# Reshaping a minibinder against haloacid dehalogenase

The target is a haloacid dehalogenase from Bacillota: MIDKLKGKYVFFDVDGTLSEYRFQDKVYASRNPEYGCQTLENFLFDDLFLEARPLKTMQNIVSSLDNNQIFVLGAAVTNHEIEQKYQWLEKYYPQFQREHIIFITSTMLKPEVMIEYAKRYQIHLDDIVFVDDRLDVLRKAEEMGITSYHPSSFME

The starting binder: SPNKTFAEELTVAEFLQEASERLPERVREIKAKIKASSSEAEIRRLKEEMLRAFEEHLAEGERLHKEILRRLRAEQ

Folding the sequences together gives this model.
Amino acid sequence: MIDKLKGKYVFFDVDGTLSEYRFQDKVYASRNPEYGCQTLENFLFDDLFLEARPLKTMQNIVSSLDNNQIFVLGAAVTNHEIEQKYQWLEKYYPQFQREHIIFITSTMLKPEVMIEYAKRYQIHLDDIVFVDDRLDVLRKAEEMGITSYHPSSFME
Amino acid sequence: SPNKTFAEELTVAEFLQEASERLPERVREIKAKIKASSSEAEIRRLKEEMLRAFEEHLAEGERLHKEILRRLRAEQ
């Protein structure tokens, strides 16, 4: 599987891809407002993003790739989240160059971002790989011509 | 800006910084009202308002990034 990434421009999600998935940290507009409000407070004010554990398999994969070929394409909706995720990446994935770390506010826009990157730098979509744990955005990316993998594809 | 990287153009610090301050401020205000209330109905309404504020924040962020992508396409 890792040979599918060699020589490609690889865009990695953070939550549940490079880091553990912490579902209890997700905000839900839920039928139970008490749970949703507590989760939102933790999301806004706690150090949740700094405390996330990295996934060792993914650290090994990223370390095996050329630093010029790897990117972060993550979702972040507050400056608190962005700042903590930069610090977290610097600690656990220092291979990512700062100019290769992209945060946007909507996961479903990630395929369009990769297409615009490809246009700007004259990269064929066949040379882009997208790695993300959300099946909805993986399907959208595939429909737009971007080879996509769930992180579980790299677990043997 | 002609010197901005692709990542800097998409990670819009100016908008996210402003929007990032509005949401925590609104949440703090609603929390204070919840603490001051003894009405179960008012507390429920305030909690629903807090979650609605987050949903509105997400929608605004998505509109911003759609606009940024349109601008990038037009510059090519």

All structures and outcomes here are computed predictions, so experiments might tell a different story.

## Hydrophobic contacts across the binder's helices

Round 1 makes F6M and L23E. With these substitutions, predicted affinity falls sharply. Binder F6 originally nestles among target I102, V113 and Y117, while L23 meets target L44. The variant finds no reliable placement, so we can only infer that losing a ring, putting charge beside a hydrophobic surface, or both, is costly.

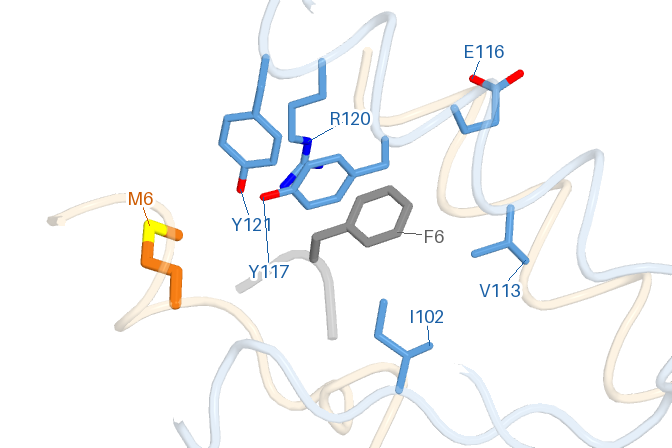
F6M, overlaid on the starting pose, has its old side chain in gray and its new one in orange, with target residues including I102, V113 and Y117 in blue. In every panel, a dashed line is a polar contact in that particular model; the text follows the consensus of the predictions, so the two can differ.

In round 2, the binder bearing E55N and L58F is predicted to bind less tightly than the starting design. On helix 3, N55 grazes target S30, and F58 rests on target V77 just as leucine did. These contacts don't explain the decline.

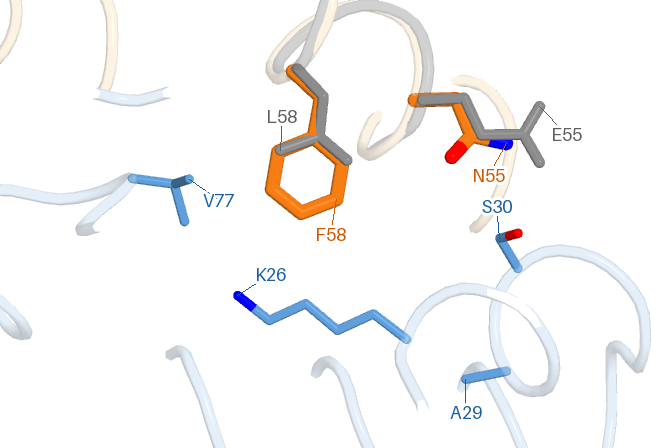
L58F and E55N appear with target S30 and V77.

Round 3 combines F15P, Q17R, L23F and K47R, and ranks far above the start for predicted binding. Binder F23 reaches target L40 as well as L44, and R17 gains a backbone hydrogen bond with target N79. R47 keeps the salt bridge to target E34 and adds packing on P33, while P15 makes no lasting contact. Broader packing may help, but no substitution can be credited alone. All four carry forward as the current lead.

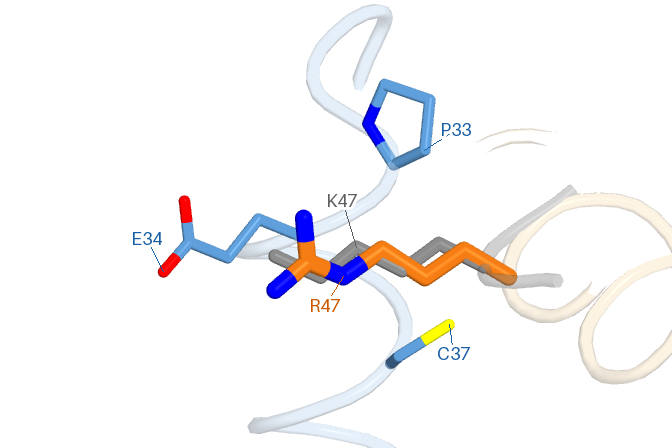
K47R is shown with target P33, E34 and C37.

Round 4 brings L10M, V12F, F54L and L69N, and expected affinity drops steeply. Binder position 10 keeps target V113 but loses I102 and I104, and polar N69 lets go of target V113 and E116. L54 still meets target L40. The thinner packing around V113 plausibly outweighs binder F12's new contacts with target I82 and Y86.

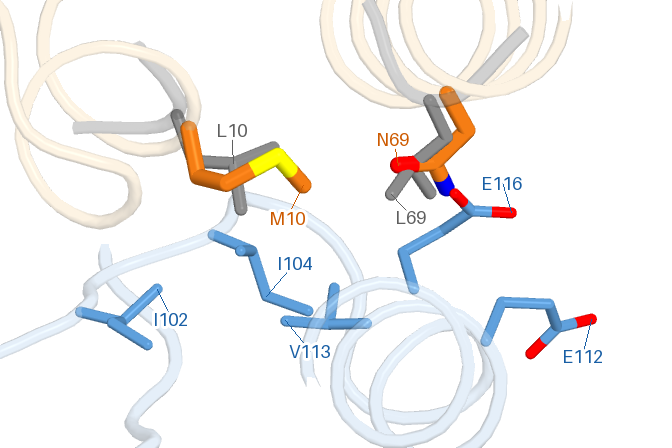
L10M and L69N appear with target I102, I104, E112, V113 and E116.

## Helix 2 and the ends of the interface

In round 5, the S20A and R28K variant is modelled to bind about as tightly as the current lead, which stays. Binder A20 retains target T78 but loses N79, and K28 lies against target F45 as arginine did. Neither the serine hydroxyl nor the arginine head group seems essential.

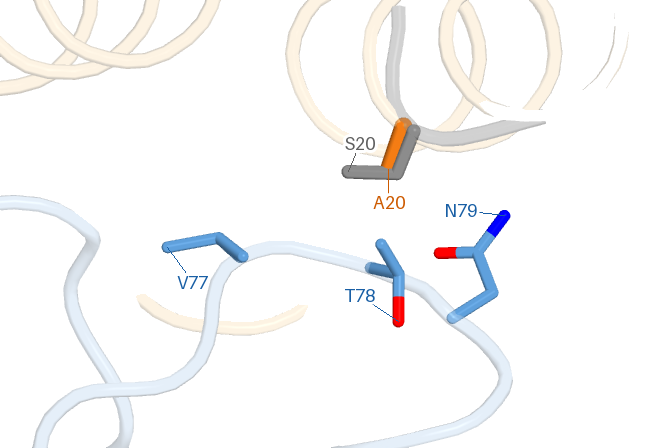
S20A is shown with target V77, T78 and N79.

Round 6, with F6L and V27S, ranks below the current lead for predicted binding. Binder L6 holds only target Y117, and S27 merely brushes target L44 and F45. Both substitutions remove hydrophobic surface, so either could be responsible.

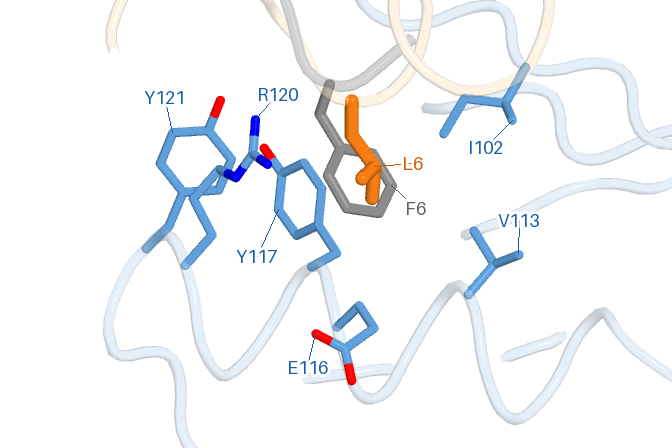
F6L appears with target I102, V113, E116 and Y117.

Round 7 makes R47K and R73K, and predicted affinity holds roughly steady, leaving the lead unchanged. Binder K47 loses target P33 but preserves the E34 salt bridge, while K73 still touches target E116. Either long, positive side chain appears to serve, which argues against K47R alone driving the earlier gain.

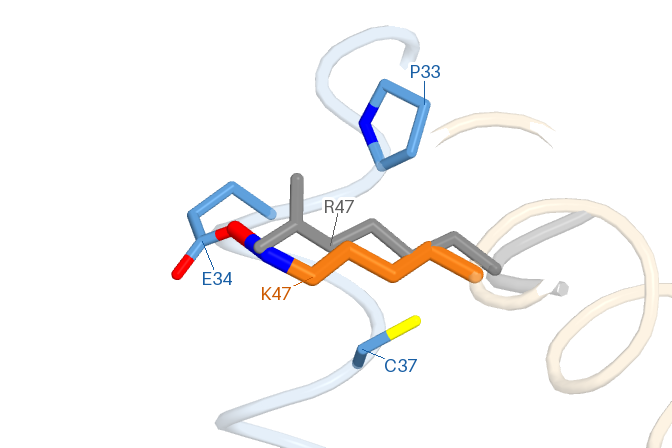
R47K is drawn with target P33, E34 and C37.

In round 8, the binder carrying L10W and V27Y is expected to bind far more weakly than the current lead. W10 keeps leucine's partners, and Y27 adds target L40 and a hydrogen bond to E41. However, binder K31, L69 and R73 lose packing on target E41, V113 and E116, respectively. The bulky rings may push their neighbours out of place.

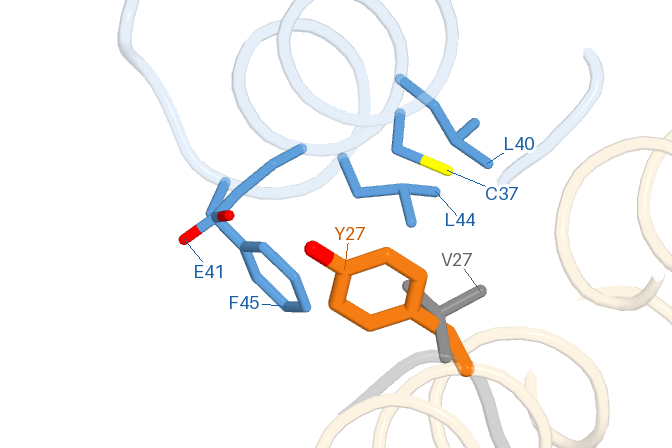
V27Y appears with target L40, E41, L44 and F45.

Round 9 pairs F6Y with L10E and ranks far below the current lead in computed binding. Binder Y6 retains only target V113, E10 has no stable partner, and nearby A7 and T11 lose packing too. A carboxylate is costly to bury against target I102 and I104, making it a likely culprit, though the tyrosine hydroxyl may contribute.

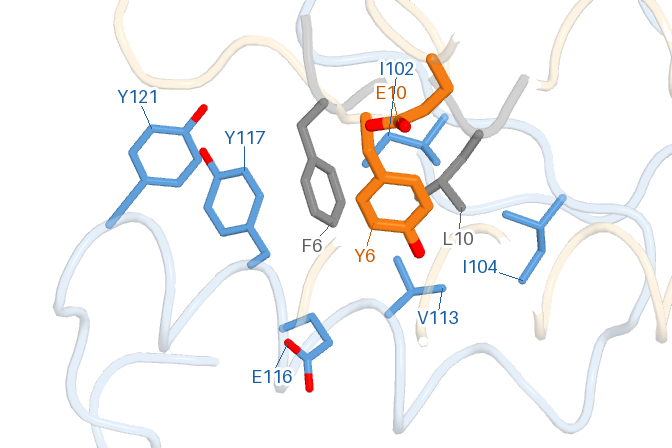
F6Y and L10E are shown with target I102, I104, V113 and Y117.

Round 10 introduces R17K, F23L, R63K and R73K. Predicted affinity is about the same, so the lead stays. Binder K17 loses the hydrogen bond with target N79, and L23 gives up target L40. K63 stays out of contact, and K73 keeps target E116. Contacts gained in round 3 thus look dispensable, leaving that improvement unexplained.

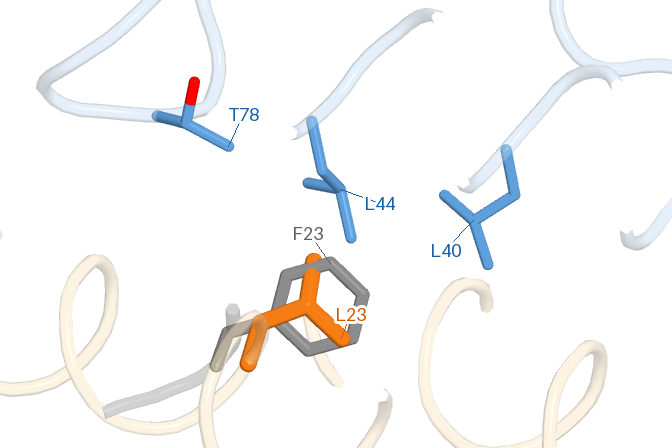
F23L appears with target L40, L44 and T78.

## Along helix 3

In round 11, the binder with K31Q, L69M, L72V and E75P is predicted to hold the target less tightly than the current lead. Q31 trades a salt bridge with target E41 for a hydrogen bond, and M69 loses target E112, although V72 gains a backbone hydrogen bond with target R120. Proline, lacking a backbone NH, may also fray the end of helix 3.

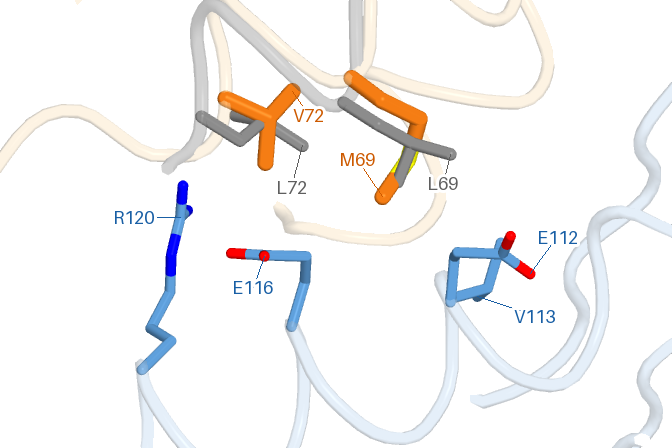
L69M and L72V are drawn with target E112, V113, E116 and R120.

Round 12, with S20T and L51H, places lower than the current lead for predicted binding. Binder T20 gains a hydrogen bond to target N79 as R17 loses its own. H51 abandons leucine's seat on target P33, G36 and C37. That loss seems the likelier cause, since this largely nonpolar patch offers little to histidine's polar ring.

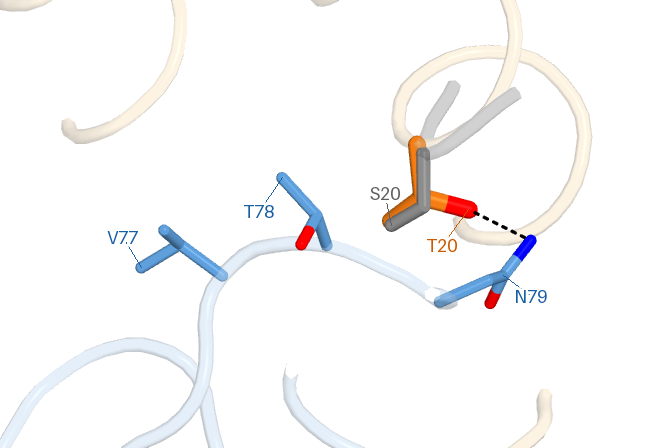
S20T appears with target V77, T78 and N79.

## Helix 1 and the interface rim

Round 13 makes E9R and V12E, and predicted affinity rises. Where valine only skimmed target Y86, binder E12 forms a hydrogen bond, a natural pairing of carboxylate and hydroxyl. R9 sits near the like charge of target R120, but binder R73 and E75 gain salt bridges to target E116 and R120. These polar gains may outweigh the repulsion. Both substitutions join the current lead.

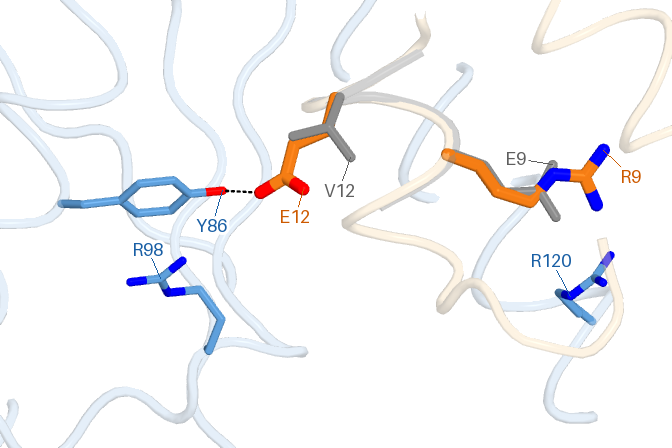
V12E and E9R are shown with target Y86, R98 and R120.

In round 14, the R9Q, T11Y, S20Y and E55L variant is modelled to bind less tightly than the new lead. Binder Q9 hydrogen-bonds to target R120, Y20 spreads across target A76, V77, T78 and I82, and L55 grazes target Y28. Yet Y11 loses threonine's hydrogen bond to the target's F103 backbone, and binder L10 slips off target I102 and I104. The added bulk may unseat helix 1.

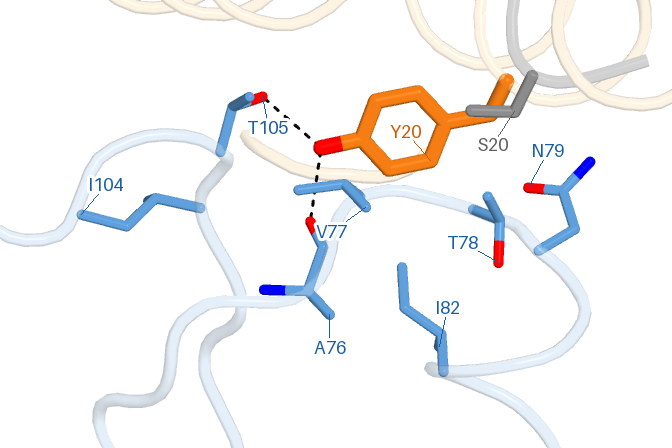
S20Y appears with target A76, V77, T78, I82 and T105.

Round 15, with K33A and R73K, ranks about level with the current lead for predicted binding and is not kept. Binder position 33 has no lasting contact either way. K73 stays against target E116 without the salt bridge, suggesting that this charge pair adds little.

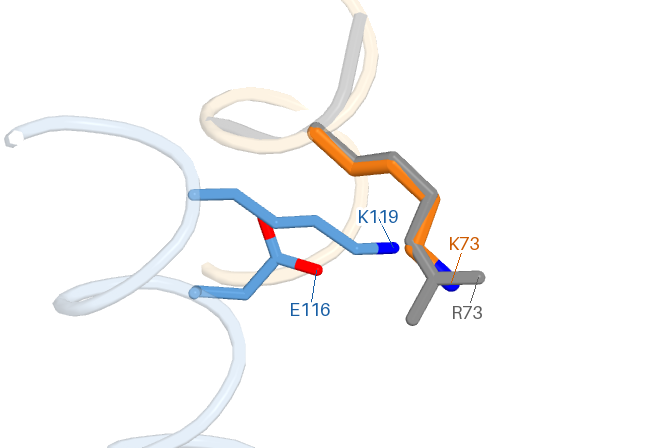
R73K is drawn with target E116 and K119.

Round 16 makes F6E, R28L, K31T and F54L, and expected affinity falls. Binder E6 keeps only target Y117, perhaps because its charge suits neither the hydrophobic patch nor target E116. T31 swaps the salt bridge with target E41 for a hydrogen bond, L54 loses target Y28, and L28 retains target F45. Several losses could share the blame.

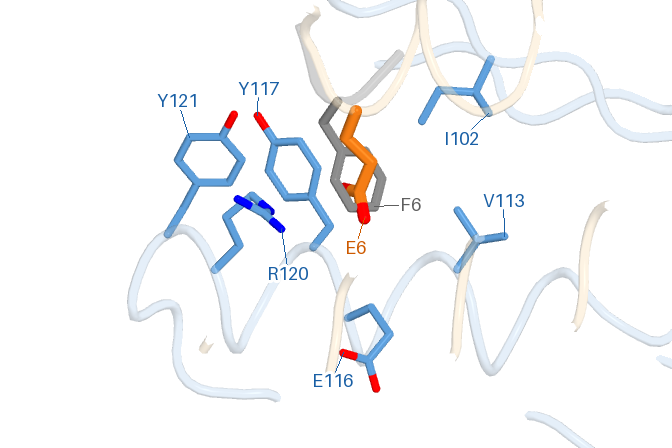
F6E appears with target I102, V113, E116, Y117 and R120.

## The whole interface

The best design comes from round 13 and is predicted to bind far better than the start. It carries E9R, V12E, F15P, Q17R, L23F and K47R: SPNKTFAERLTEAEPLREASERFPERVREIKAKIKASSSEAEIRRLREEMLRAFEEHLAEGERLHKEILRRLRAEQ

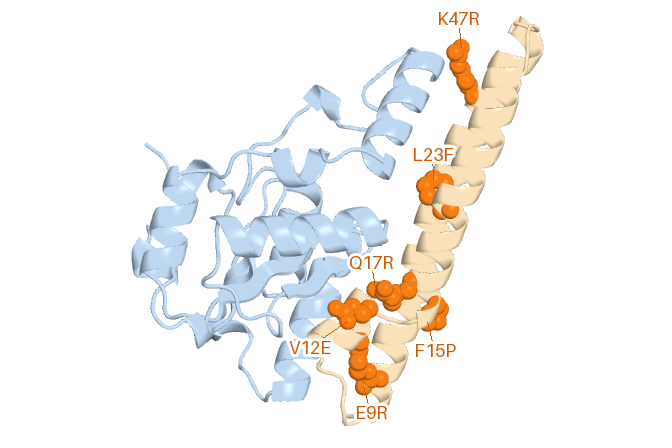
The final complex shows the target in pale blue and the binder in pale orange, with side chains changed from the start as orange spheres.

Because substitutions always came in groups, preferences at single positions are inferences. The predictions favor well-fitted hydrophobic side chains on two target patches. Binder F6, L10 and L69 cover the one around target I102, I104, V113 and Y117. Binder V27, L51, F54 and either phenylalanine or leucine at 23 cover the one running from target P33 to F45.

Around these patches, the favored polar pairs are binder T11 with the target's F103 backbone, E12 with target Y86, K31 with target E41, and arginine or lysine at 47 with target E34. Binder position 20 does best small, while 28 and 73 accept either arginine or lysine.

The predictions discourage smaller or polar replacements at the hydrophobic positions, especially acidic ones at binder 6, 10 and 23. They also disfavor large rings at binder 10, 11, 20 and 27, where new contacts can come at the expense of existing ones.